Side-chain substitutions in a minibinder directed at an Imm43 family immunity protein

The starting design is a 64-residue minibinder with four strands and two helices, modelled against an Imm43 family immunity protein from Xenorhabdus bovienii. Every structure described here, and every gain, loss or lack of change in binding, is a computational estimate rather than a measurement.

Target sequence: MTLTCKKLLATSIKDGETIRDDLNYIYFTNNDDFLDFDKSKLEEDRYRGVIPHKLVFSEKVLSYDIFAITGTLLSGHIFLSEMVAEKFFEKKIAGLKLIKSEDAFKEYCLDYGYDIEINKKKAKRRLP

Starting binder sequence: MKKFPGYVIEIDFDEFFEQLKDYPDDIEVKLELDNGKIITLRGKKKDVFREIIENFNSIILMSN

Modelled complex:
């Protein structure tokens, strides 16, 4: 599978000068069908967020090098095949942090301060 | 046999925009779609790049 990049041209409105000529973009696909809900270990928190204790992907993801999932707290996170991730590591791209897929939710919890036990519990009675 | 894709990207927008801090905030971006159509976005650079990522299913890379 080959990853195709396209050039992104950005210019200043004030003077028309190119801001950067080394920007590229890559499209990714977002689909509900990428996650196997039956085999994944999912749990709803008290705010209707879906905790992904274990992600199991459907076979459809095998056709993609870059994709996103929907339906869990990792919604909108962009997943890469190992082959594409190796290319990203080689290029040392600024502004990107690569996390192994099995560690993704742990890193989410650290980054957002998400406590599974607190967010699963029903709210205690409010004190007057 | 792998049951997961290899890696997840986290985008550090602060680090990304640090590379652009010395340029004017008001920009125009032309994005060529796969069908050859060109989409033009104008506005504040932070808003423009966020819109591209959020609304056009794309990753923006700075090449070495």
């Amino acid at each position: 599978m080959t990853l195709t990049c396209k050039k992104l041209l950005a210019t200043s409105i004030k003077d028309g000068e190119t801001i950067r000529d080394d920007l590229n973009y890559i499209y990714f696909t977002n689909n509900d069908d990428f996650l196997d809900f039956d085999k994944s270990k999912l749990e709803e928190d008290r705010y209707r967020g879906v905790i992904p204790h274990k992600l199991v992907f459907s076979e459809k993801v095998l056709s993609y090098d870059i994709f996103a999932i929907t339906g869990t707290l990792l919604s909108g996170h962009i997943f890469l095949s190992e082959m594409v991730a190796e290319k990203f590591f080689e290029k040392k791209i600024a502004g990107l942090k690569l996390i192994k897929s099995e560690d993704a939710f742990k890193e989410y919890c650290l980054d957002y301060g998400y406590d599974i036990e607190i967010n699963k519990k029903k709210a205690k009675r409010r004190l007057p | 046999m792998k049951k997961f894709p290899g890696y997840v990207i986290e985008i550090d927008f602060d680090e990304f925009f640090e590379q652009l801090k010395d340029y004017p905030d008001d920009i125009e971006v032309k994005l060529e779609l796969d069908n050859g159509k060109i989409i033009t976005l104008r506005g504040k650079k932070k808003d423009v790049f966020r819109e591209i990522i959020e609304n056009f299913n794309s990753i923006i890379l700075m090449s070495n």

The binder pairs with the target through backbone hydrogen bonds in three places. Its first strand runs between target segments I78–L80 and K97–S101, its second follows the target loop from L9 to I13, and its fourth lies along target D22–I26. Each variant is compared with the parent, the best design up to that point, and its substitutions are kept only if it improves on that parent.

The first variant carries S63→F in the fourth strand, where the serine hydrogen-bonds to the backbone of target D22. Predicted affinity improves greatly, and this variant becomes the parent. The phenylalanine keeps the backbone pairing, adds a backbone hydrogen bond to target N24, and packs against target C5, N24, K91 and I93. The ring probably buries nonpolar surface that serine is too small to cover.

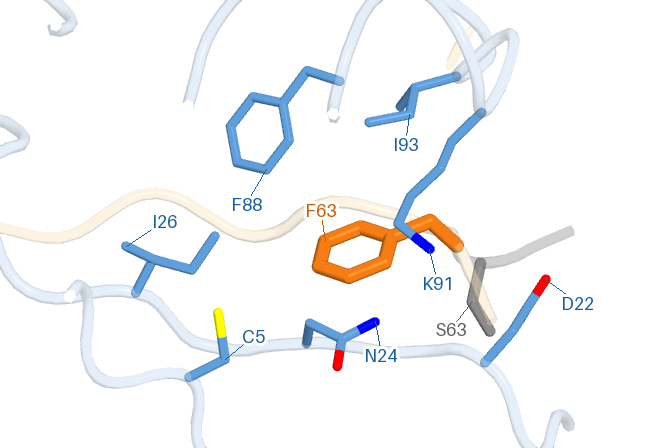
S63→F near target C5, D22, N24, K91 and I93, with the old side chain in gray, the new one in orange and target residues in blue. Each close-up shows one of several predicted models, with close polar atoms joined by dashes; the text follows the consensus of the predictions, so the two can differ.

D12→Q alters a loop residue that pairs with and rests on target G95. The substitution pushes predicted binding downward. Glutamine retains both contacts and also reaches target K97. Removing a negative charge near that lysine may be costly, although no salt bridge is modelled for the aspartate.

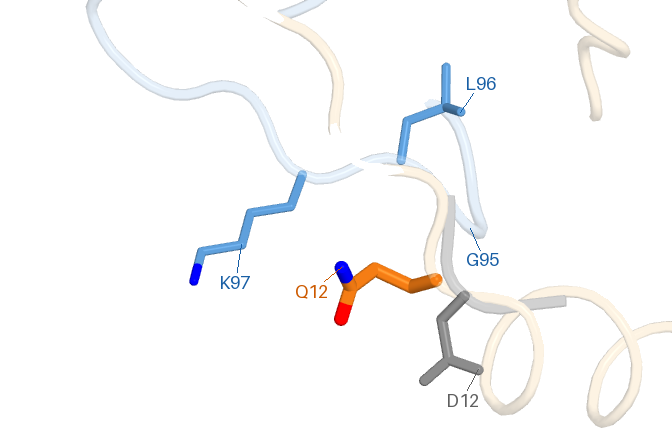
D12→Q beside target G95, L96 and K97.

The next variant combines V8→K, L31→F and S58→D. V8 packs on target H77, F79 and A104, L31 on target Y25, and S58 on target Y27. Introduced together, the substitutions are predicted to impair binding. K8 adds a hydrogen bond to target H77, F31 stays on target Y25, and D58 pairs with target F28. These contacts do not explain the decline, and no single substitution can be blamed.

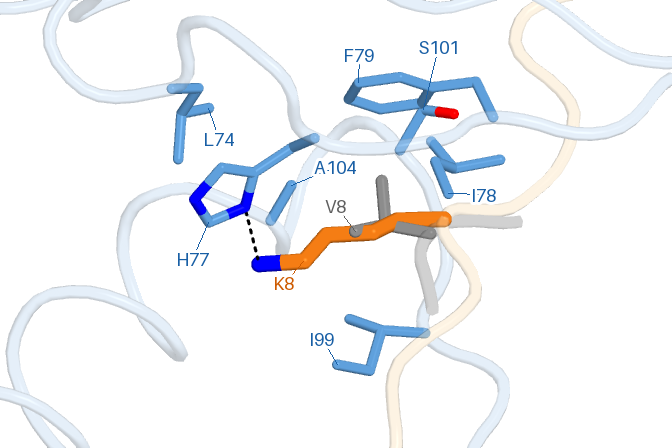
V8→K among target H77, F79, I99 and A104.

V8→L lengthens the same first-strand valine, which also pairs with target I99. Carrying it, the binder is expected to bind less well than the parent. Leucine keeps the valine's partners, but binder P5 loses its contacts with target F67, F79 and S101. The different branching may displace the approach to the strand.

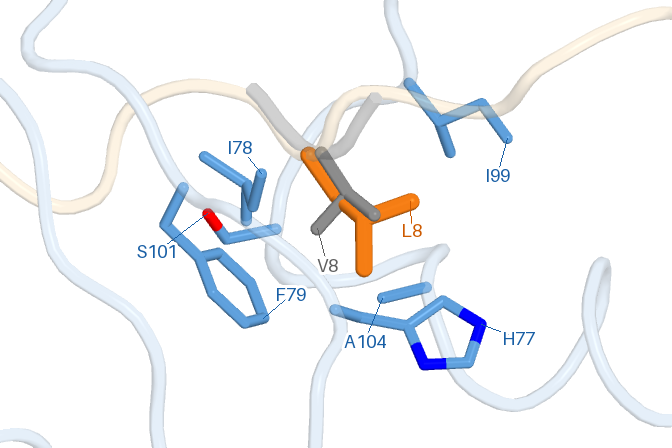
V8→L near target H77, F79 and A104.

S58→H replaces the serine that rests on target Y27, just before the fourth strand. Predicted affinity stays about as it is. Histidine pairs with and packs on target F28 and hydrogen-bonds to the backbone of target N30, while binder Y23 and I27 both leave target I19. Gains and losses may cancel.

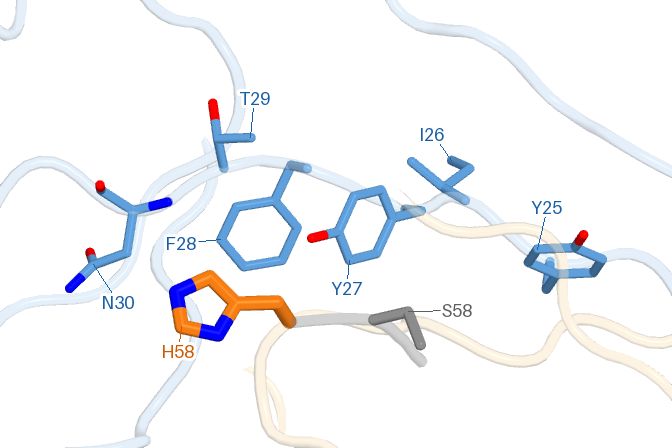
S58→H beside target Y27, F28 and N30.

F49→Q, F56→I and I59→S are made together. F49, in the second helix, packs on target L8 and L23, F56 only grazes target Y27, and I59 pairs with target I26 while packing on target F28 and I66. There is reason to expect much weaker binding. The complex cannot be modelled with confidence, so no new contacts can be described. Making two hydrophobic interface residues polar is a plausible cause, though the three effects cannot be separated.

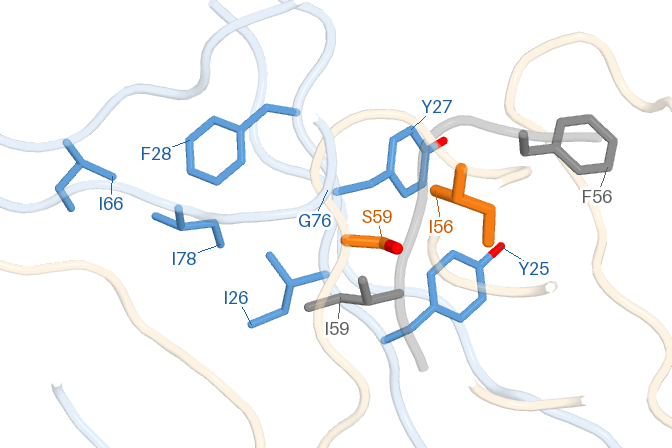
The I59→S and F56→I sites near target I26, Y27, F28 and I66.

L31→G removes the second-strand side chain that lies on target Y25. Computed affinity worsens sharply. Glycine scarcely reaches target K7 and L8, and neighbouring binder E32 loses a salt bridge to target K6 and a backbone hydrogen bond to target Y27. Glycine offers no packing surface and makes a strand more flexible, so the damage probably extends beyond one contact.

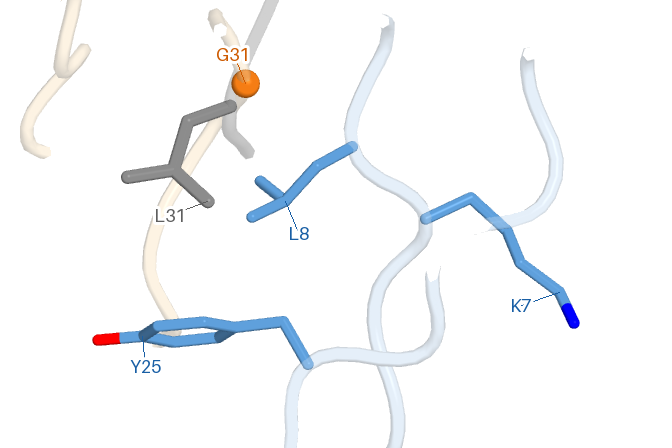
L31→G near target K7, L8 and Y25.

I60→L and M62→I both lie in the fourth strand, where I60 touches target L8 and M62 touches target R20 and L23. The pair moves predicted binding in neither direction. The strand nevertheless shifts register by one residue: L60 now pairs with target I26 and packs on target F28, I78 and F88, while I62 pairs with target N24 and packs on target I26, F88 and I93. A run of hydrophobic residues can apparently serve this surface in either alignment.

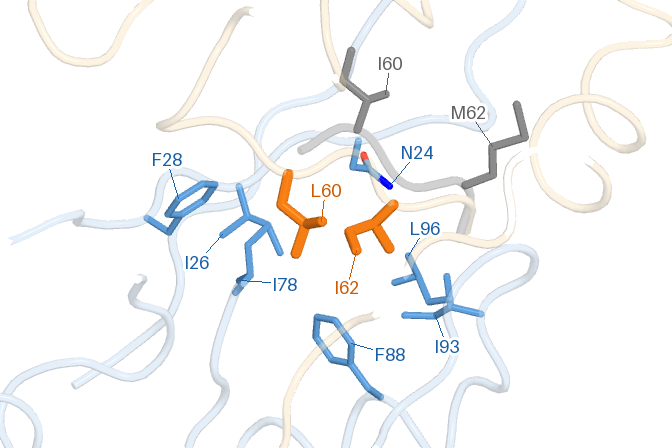
M62→I and I60→L against target N24, I26, F28, I78, F88 and I93.

V8→K and S58→D return, this time with D34→K. In the parent, V8 lies on target H77, F79 and A104, S58 lies on target Y27, and D34 makes only marginal contact with that tyrosine. Together the substitutions are predicted to improve binding, and the variant becomes the parent. K8 hydrogen-bonds to target H77, K34 packs on target Y27 and hydrogen-bonds to the backbone of target F28, and D58 pairs with target F28. The earlier combination had L31→F in place of D34→K, so the difference could reflect gaining K34, keeping L31, or both. This parent also has the shifted fourth strand, with I60 and M62 paired to target I26 and N24.

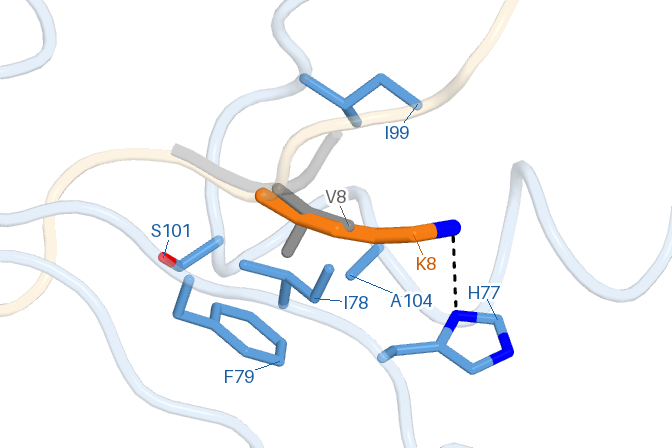
V8→K beside target H77, F79 and A104.

D26→F changes a second-strand residue that pairs with and packs on target I13, and F63→H changes the ring that now rests on target D22 and L23. Carrying both, the binder is predicted to bind much like the parent. F26 keeps both contacts, while H63 retains only target L23. The backbone may matter most at position 26, and position 63 seems to accept a more polar ring in this register.

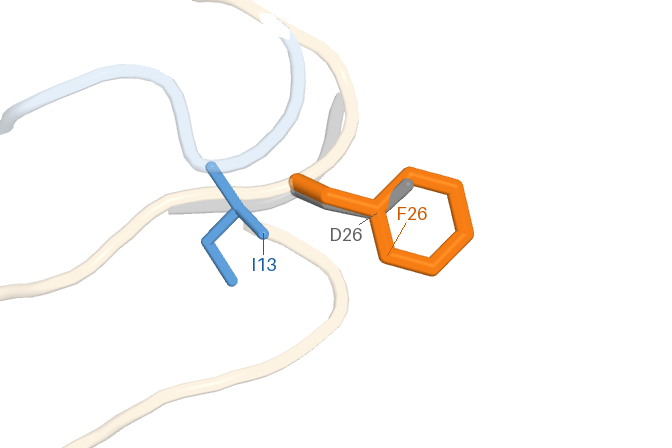
D26→F beside target I13, with the old binder laid onto the new pose.

Another variant joins F4→Y, V29→Y and F63→L. F4 packs on target V61 and L62, V29 on target L8 and A10, and F63 on target D22 and L23. The combination weakens predicted affinity. Y4 moves to target F57, Y29 adds target L23, and L63 adds target A94. Binder P5 and G6 lose contacts with target F57, F67 and L80, suggesting that a disturbed entry to the first strand outweighs the additions.

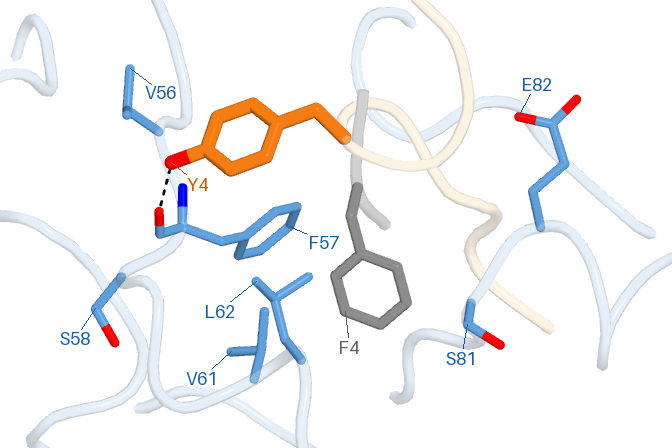
F4→Y near target F57, V61 and L62.

K2→R, F16→L and Q19→M come next. K2 has no steady partner, while in the first helix F16 packs on target L23 and Q19 on target A94. Binding is expected to be weaker. None of the new side chains makes more than a glancing contact, and L16 no longer reaches target L23. Lost helix packing is a likely contributor, though it is not isolated here.

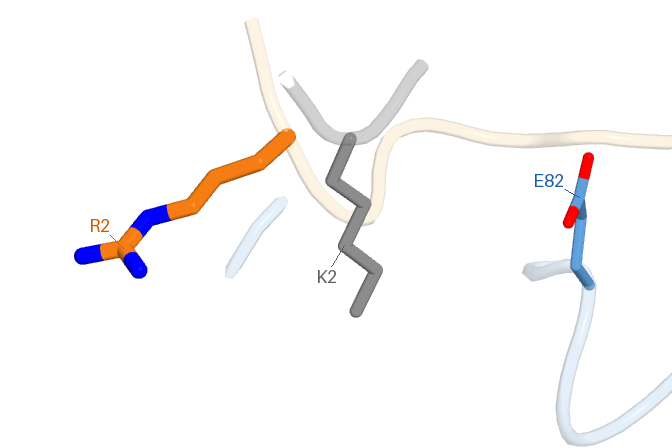
K2→R with target E82.

I27→T alters a second-strand residue that packs on target A10. Predicted affinity is essentially maintained. Threonine keeps the contact, and its similar branched shape is probably enough against so small a partner.

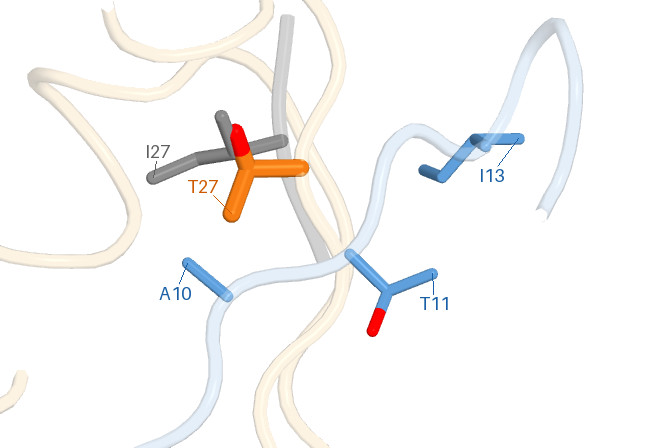
I27→T near target A10, T11 and I13.

I9→V is combined with M62→I. I9 packs on target I78, L80 and L98, and M62 on target I26, F88, I93 and L96. The pair pushes predicted binding upward, and the variant becomes the parent. Both positions keep their backbone pairing, and V9 picks up target L96 as I62 gives it up. Compact β-branched residues favor strands and may share this hydrophobic surface more comfortably, but neither substitution can be credited alone.

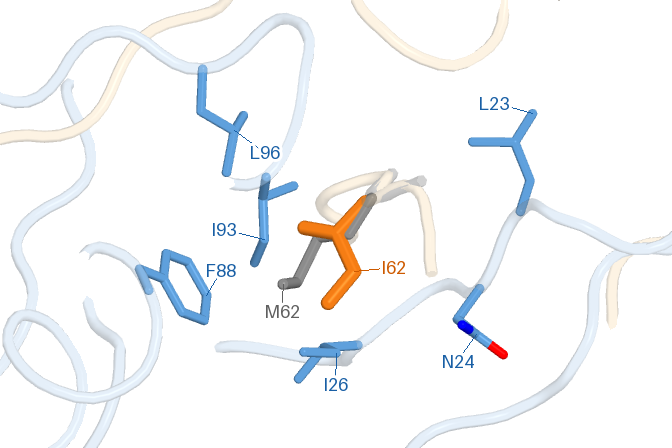
M62→I among target N24, I26, F88, I93 and L96.

E15→D, V29→A and I60→L are introduced together. E15 touches target A94 and G95, V29 packs on target L8 and A10, and I60 on target I26, F28 and I78. In this binder they are predicted to impair binding. D15 keeps a hydrogen bond to target G95 but loses target A94, A29 only brushes its partners, and L60 exchanges packing on target I26 and I78 for target I66. Thinner packing at several sites probably adds up.

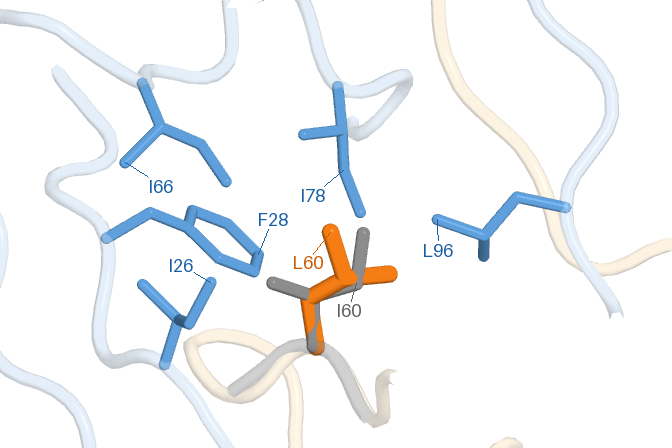
I60→L near target I26, F28, I66 and I78.

F16→I replaces the first-helix ring that lies on target L23. Carrying it, the binder is predicted to bind far worse than the parent. Isoleucine contacts target G95 instead, and binder P5, G6 and K8 each lose a contact. Since leucine also failed to reach target L23, the longer aromatic side chain seems to be needed, perhaps to position the helix as well.

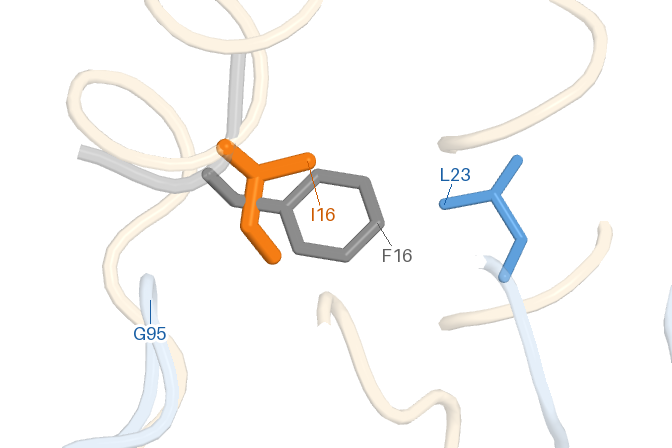
F16→I with target L23 and G95.

D26→L, N57→D and I60→L form the next variant. D26 pairs with target I13, N57 lightly touches target F28 and N30, and I60 packs on target I26, F28 and I78. The set lowers predicted affinity. L26 preserves its contacts, D57 hydrogen-bonds to target H77, and L60 trades target F28 for target L96. Binder D58 also loses its pairing with target F28, so loosening around that residue may be responsible.

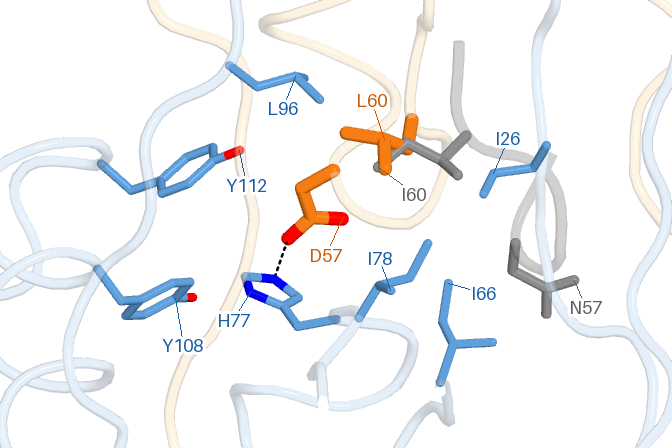
I60→L and N57→D near target I26, H77, I78 and L96.

F4→K is paired with L31→F. F4 packs on target E59, V61 and L62, and L31 on target Y25. There is reason to expect weaker binding. K4 leaves that helical patch to pair with target E82, while F31 keeps target Y25 and adds target L8. Lost hydrophobic cover at position 4 is a plausible cause, but both variants containing F31 fare poorly, so it may contribute too.

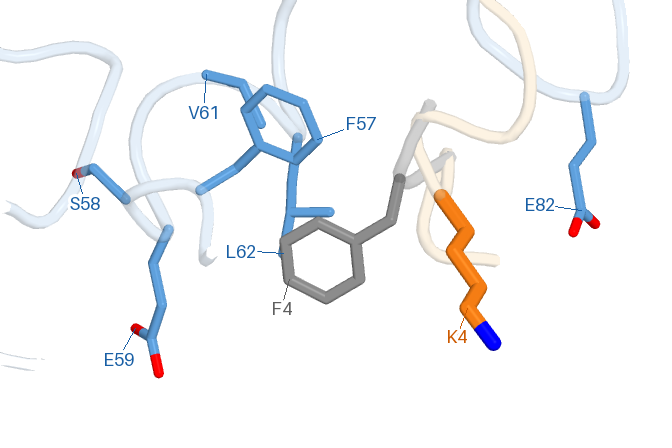
F4→K near target E59, V61, L62 and E82.

The best design overall is the parent that emerged from I9→V and M62→I, which also carries S63→F, V8→K, D34→K and S58→D. It is predicted to bind far better than the starting design, and its interface is modelled with confidence.

Final binder sequence: MKKFPGYKVEIDFDEFFEQLKDYPDDIEVKLELKNGKIITLRGKKKDVFREIIENFNDIILIFN

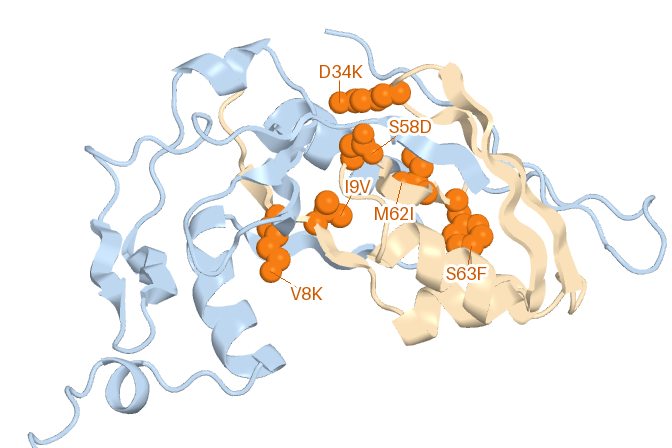
The final complex, with the target in pale blue, the binder in pale orange and the side chains that differ from the start as orange spheres.

For this target, the predictions favor a binder that pairs backbones along three stretches and covers the adjoining hydrophobic surfaces. Compact branched residues suit binder positions 9, 60 and 62, over target I26, F28, I78, L80, F88 and L98. Phenylalanine is favored at 16, against target L23, and leucine at 31, against target Y25. At 63, a ring is preferred to the original serine. With less direct support, the predictions favor retaining F4, V29, F49 and I59, and combining lysines at 8 and 34 with aspartate at 58. Positions 26 and 27 appear more tolerant.

The changes to avoid are glycine at 31, isoleucine at 16, leucine at 8 and glutamine at 12, and probably polar replacements for the hydrophobic anchors. Extra contacts alone do not ensure better predicted binding, particularly when the existing strand pairing or the packing of binder P5 is disturbed.